The target is a tail fiber domain-containing protein from Pseudomonadota, possibly just one domain of it.

Target sequence: VTWFSDRRLKKDITPIAGALDKVCKLNGYTFTRTDTGARQVGLIAQEVQAVQPEAVIEAADEAKTLTVAYGNLAGLFVEAMKEQQRHIERLEARIAQLEAA

Starting binder: MSKSDREWEALSKFAVKEYKEAFKTLRSLFKKAAKKDAVELTEEILKQVKSNAKVAKFFNASSPLEALIKDIEAWLKEMKS

Predicted structure:
């Protein structure tokens, strides 16, 4: 599956703010499908919607079932990983200052 | 374990290596009488490792980070008693 990623197809481009905090509010679950009885793993769409609504799609059924476009979460995880790296780098700088004192 | 899981586990092990070195340095500084600052920064390491573990759980790669959390928590409990 290929997404449209060309810059010329995008406007109002803004980096995701607070990505690590948003990812940390998500929960992974195991669950039983109520229609099939199968055990599965995944996210709850309503929880995703609370932190990154752009990754949630409302189906056109009568119940307006929410789904997660898991591919759309890639940007969130990319920005969260960058935040993690910045956090350790700042911590290492604080430790170096303590060592010099 | 899938190829993707192995790649994410390697990233977790790399993060663990960085945090273990910081933790080792802070334990050394604790012995050299920088005790309050070493404990404070070790608590910050714990906070960061816990956040990293939450992210890694999405990729089934949190096990090395969870092990480090236990080590840090045990040390902090002993040093604060």

All structures and binding effects described here come from computation, not from experiment.

## Mutant 1: position 52

With N52→T in the binder's second helix, predicted affinity is lower. The asparagine rests against target Q84, while the mutant cannot be placed on the target with confidence. Threonine branches close to the backbone and may fit this helical site less well. The starting design remains the template, the best design so far and the base for the next edit.

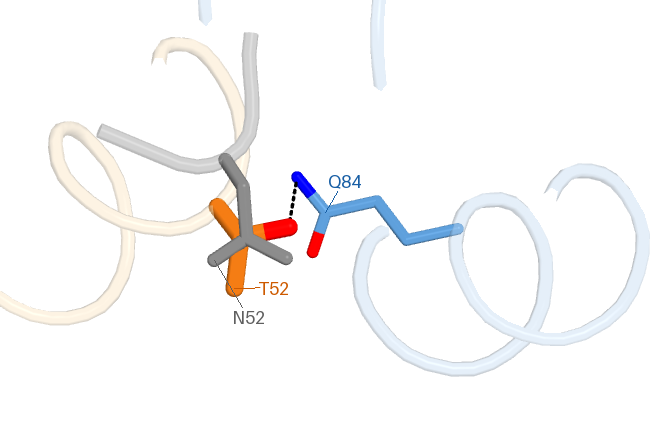
N52→T beside target Q84, with the old side chain in gray, the new one in orange and target residues in blue. Dashes in these pictures mark polar contacts in a single prediction; the text counts only contacts that most of the models share.

## Mutant 2: positions 37 and 58

Combining D37→S and F58→W sends computed binding sharply down. In the template, loop residue D37 touches target L98, and F58 in the second helix sits in a hydrophobic patch formed by target V23, L26, L43 and F77. The mutant has no reliable pose, and neither edit can be singled out.

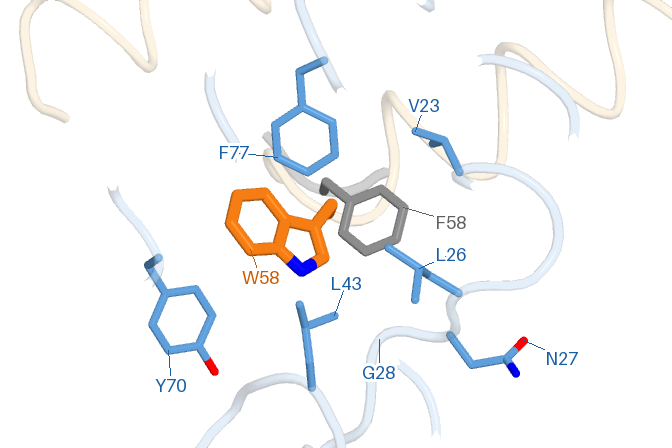
F58→W with target V23, L26, L43, Y70 and F77.

## Mutant 3: position 18

E18→Q, in the first helix, is predicted to bind better. The glutamate lies against target I88 but also near the negatively charged target E92. Glutamine keeps the I88 contact without the charge, so the gain probably comes from relieving repulsion. It comes even though binder Q48 loses its hydrogen bond to the I88 backbone. Q18 joins the template.

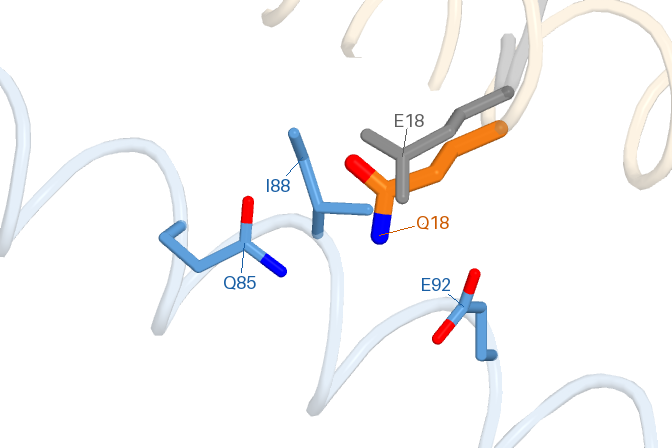
E18→Q with target Q85, I88 and E92.

## Mutant 4: positions 54 and 58

K54→F together with F58→A makes the binder far less likely to bind, by the model. K54 normally leans on target C24, and F58 covers the neighboring hydrophobic patch. Alanine would leave much of that patch bare, a plausible cost, but the new ring at 54 could also interfere. The pose is too uncertain to tell.

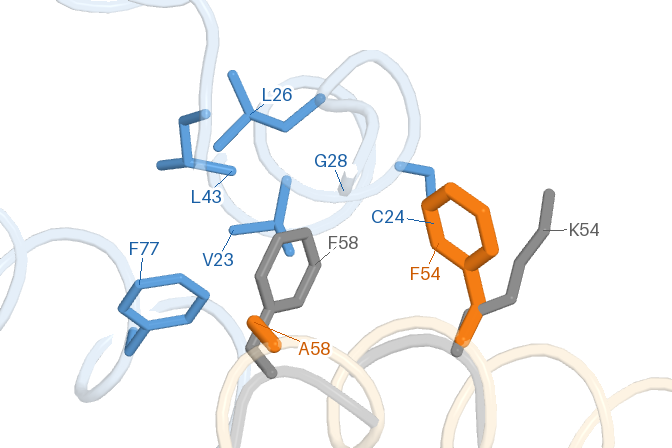
K54→F and F58→A with target V23, C24, L26, L43 and F77.

## Mutant 5: positions 11 and 58

Predicted affinity falls with L11→I and F58→Y. In the first helix, isoleucine keeps the leucine's contact with target M81. Tyrosine still meets target L43 and F77, but trades V23 and L26 for Y70. Its hydroxyl may suit that greasy corner poorly, though the isoleucine could share the blame.

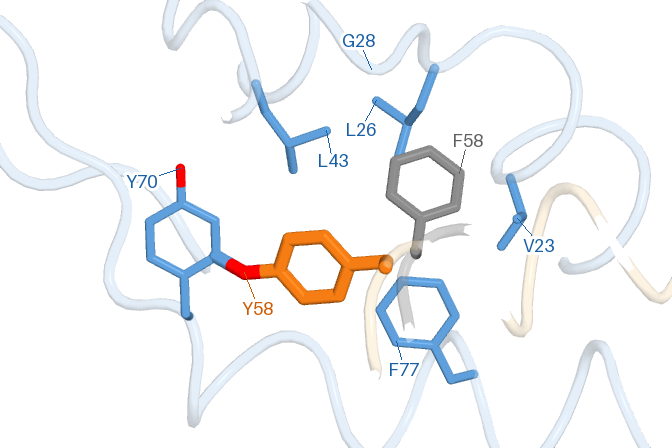
F58→Y with target V23, L26, L43, Y70 and F77.

## Mutant 6: positions 18 and 29

The pair Q18→N and L29→F is predicted to bind much worse. These first-helix positions normally touch target I88 (from Q18) and target L98 and E99 (from L29). A shorter amide might fall short, or a bulkier ring might crowd its neighbors, but no dependable pose emerges to settle it.

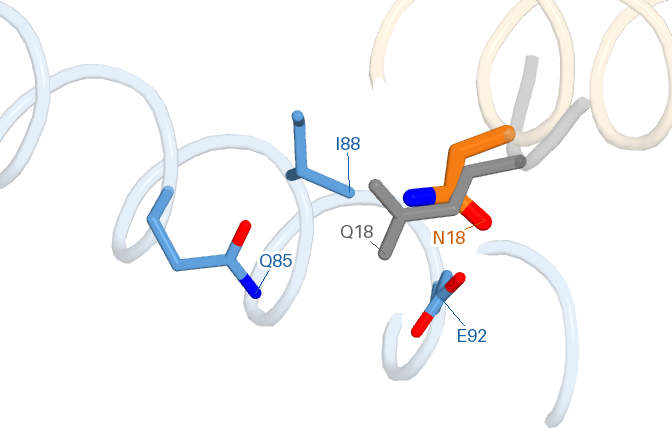
Q18→N with target Q85, I88 and E92.

## Mutant 7: positions 3 and 22

With K3→E and A22→N, both in the first helix, predicted affinity rises sharply. A22 only grazed target I95, whereas N22 hydrogen-bonds to target Q85 and lies against I88. Position 3 goes from no lasting contact to brushing target W3, F4 and S5.

The binder also shifts. Its L11 moves from target M81 to A74, its F14 and A15 settle onto M81, and its Q18 and Y19 leave I88. The new hydrogen bond may favor this arrangement, although this mutant alone cannot separate the edits. Both enter the template.

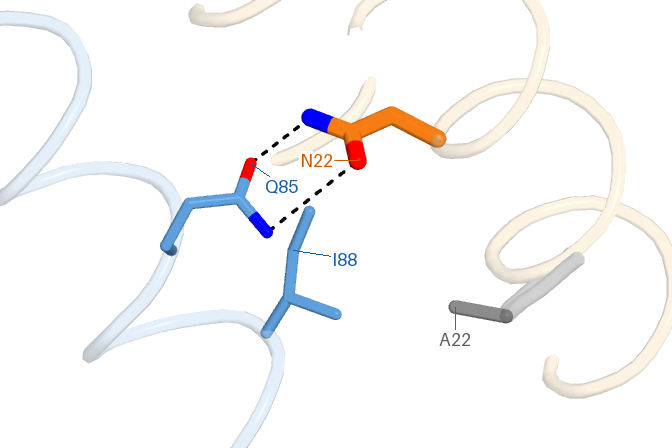
A22→N with target Q85 and I88, the old binder laid onto the new pose.

## Mutant 8: positions 14 and 48

F14→I plus Q48→H leaves computed binding about level. The smaller isoleucine gives up the ring's contact with target M81. In the second helix, histidine touches target H87 and L91 just as glutamine did, and binder E44 moves closer to L91. These changes may be minor or may cancel, and neither edit is kept.

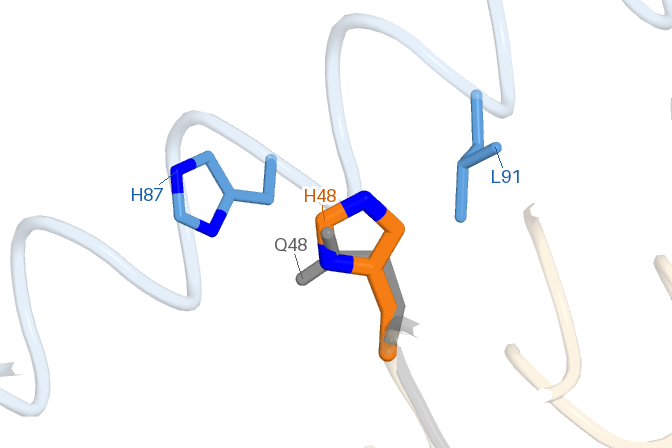
Q48→H with target H87 and L91.

## Mutant 9: positions 39 and 51

Predicted affinity hardly moves with V39→I and S51→L in the second helix. Position 39 stays clear of the target. Leucine loses the serine's side-chain hydrogen bond to target Q84 but keeps the backbone one, while binder Q18 gains a hydrogen bond to target Q85. The serine hydroxyl appears dispensable here, and the template stands.

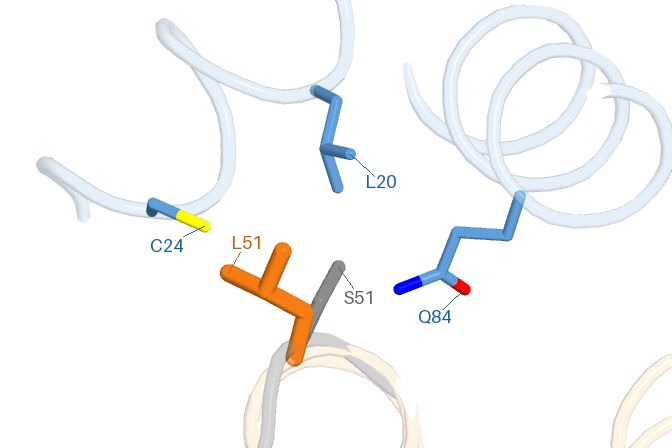
S51→L with target L20, C24 and Q84.

## Mutant 10: position 1

M1→Q is predicted to bind about as well as the template. Neither side chain holds a contact with the target from this loose end of the chain, so its polarity probably matters little. M1 stays.

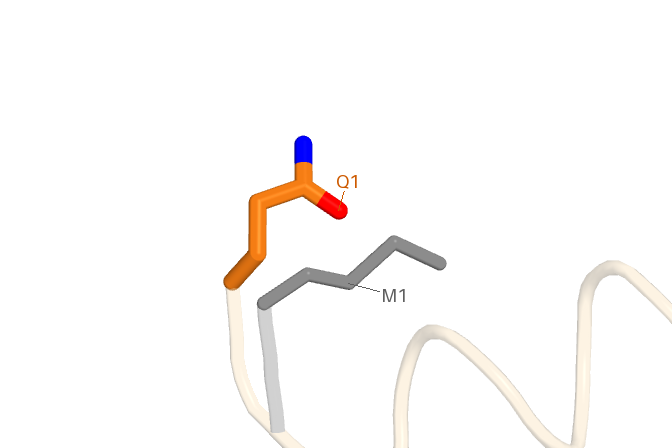
M1→Q, with no target residue near enough to be drawn.

## Mutant 11: position 44

After E44→D, computed binding is essentially unchanged. The glutamate, in the second helix, only skims target L91 and R94, while aspartate forms a salt bridge with R94. Water competes for charged groups at a protein's surface, which may explain why the pairing adds nothing evident. The edit is dropped.

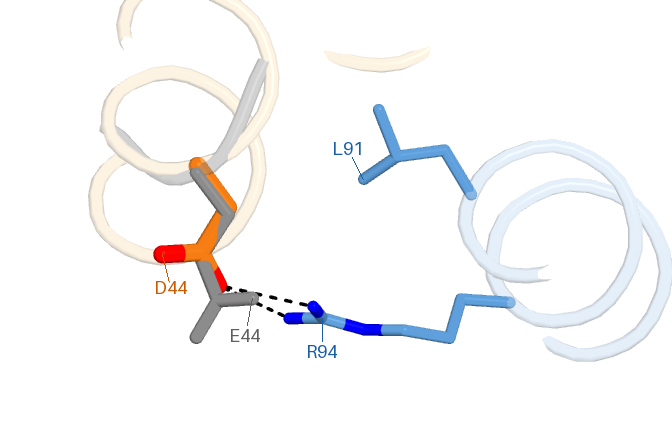
E44→D with target L91 and R94.

## Mutant 12: positions 15 and 58

Predicted affinity is much lower with A15→S and F58→L. Serine loses the alanine's contact with target M81 and only brushes I88. Leucine keeps target F77 but no longer reaches V23 or L26. The pose shifts too, with binder W8 and L11 replacing F14 and Q18 on M81. Either a polar group near the methionine or thinner cover of the hydrophobic patch could be responsible.

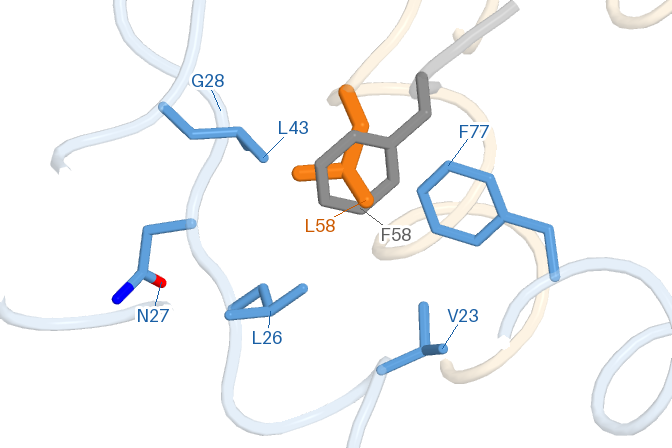
F58→L with target V23, L26, L43 and F77.

## Mutant 13: positions 7 and 58

With E7→Q and F58→W, the binder is about equally likely to bind, by the model. Position 7, in the first helix, remains marginal, adding a light touch on target A74 to those on S5 and G71. Tryptophan keeps target L26 and F77 and swaps V23 for L43.

The patch can evidently accommodate a larger ring in this setting. Mutant 2 had a different template and also carried D37→S, so its steep loss need not reflect tryptophan alone. The template keeps E7 and F58.

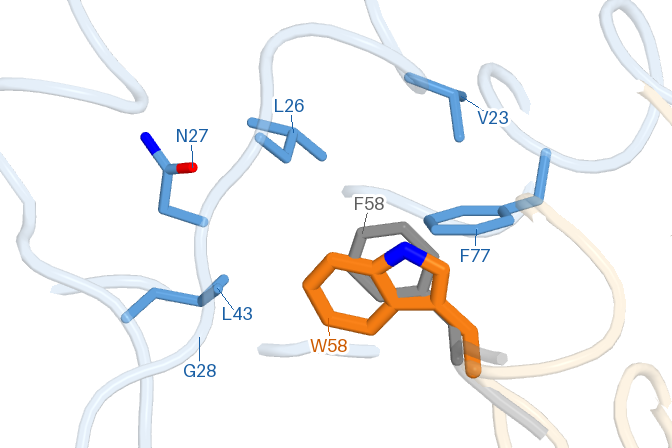
F58→W with target V23, L26, L43 and F77.

## Mutant 14: position 19

Y19→F makes no real difference to predicted affinity. The first-helix ring stays on target M81, but its hydrogen bond to Q84 goes with the hydroxyl. Meanwhile binder N52 meets Q84, Q18 hydrogen-bonds to target Q85, and S4 rests on target G71. The hydroxyl seems optional, perhaps because these contacts compensate. Y19 remains.

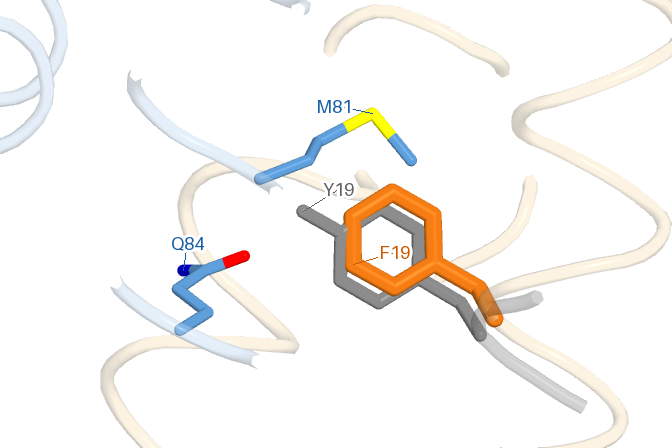
Y19→F with target M81 and Q84.

## Mutant 15: position 3

Computed binding holds steady with E3→K. The glutamate brushes target W3, F4 and S5, and the lysine only F4. This undoes one edit of mutant 7 without losing the predicted gain, which points to A22→N as its source. E3 stays in the template.

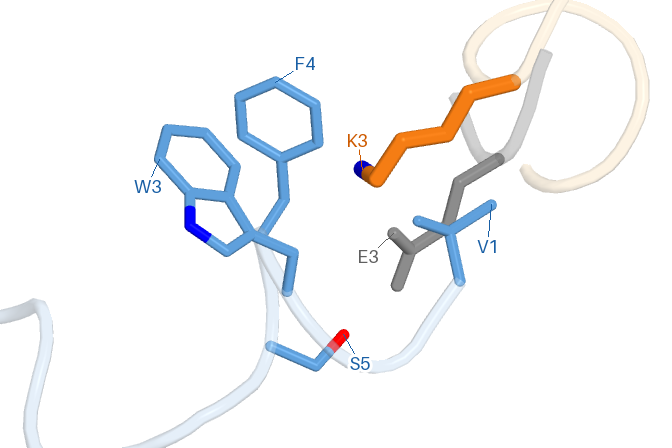
E3→K with target V1, W3, F4 and S5.

## Mutant 16: position 3

E3→Q leaves predicted affinity about where it was. Glutamine leans on target T2 in place of the glutamate's faint contacts with W3, F4 and S5. Negative, positive and neutral side chains all fare alike here, and the template is unchanged.

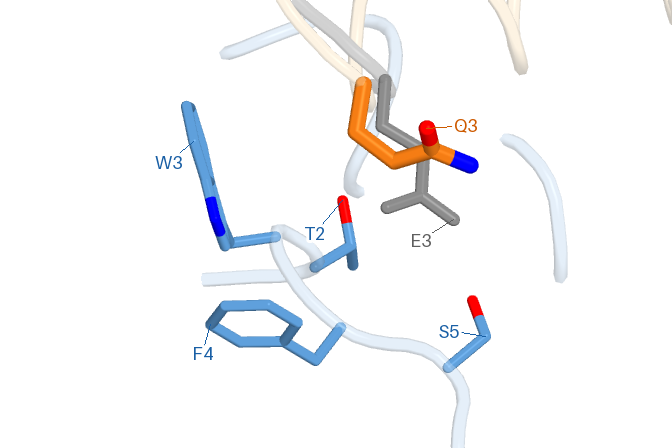
E3→Q with target T2, W3, F4 and S5.

## What the target wants

The best design overall is mutant 7, carrying K3→E, E18→Q and A22→N. It has a confidently modelled interface and is predicted to bind far better than the start.

Final binder: MSESDREWEALSKFAVKQYKENFKTLRSLFKKAAKKDAVELTEEILKQVKSNAKVAKFFNASSPLEALIKDIEAWLKEMKS

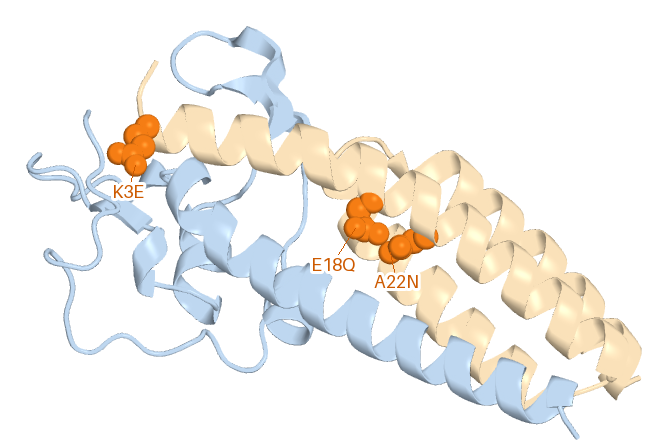
The final complex, with the target in pale blue, the binder in pale orange and the side chains that differ from the start as orange spheres.

The predictions favor a long, mostly hydrophobic contact along the target's helices. Binder F58 covers target V23, L26 and F77, helped by V55 and F59. Binder W8 and L11 meet the surface around target A74, while F14, A15 and Y19 surround M81. Further along, binder L26, L29, L41 and I45 cover target I88, L91 and I95, though these positions are largely untested.

The clearest predicted gains come from amides in the binder: glutamine in place of glutamate at 18, and asparagine at 22 to pair with target Q85. Position 58 appears to prefer a large hydrophobic ring, phenylalanine or, on the later template, tryptophan. Mutants with alanine, leucine or tyrosine there all lose predicted affinity, though each carries another edit.

The predictions argue against an acid near target E92, and against threonine at binder position 52, at least in the starting pose. They are indifferent to the swaps tried at positions 1 and 3, the salt bridge from 44, and the hydroxyls at 19 and 51.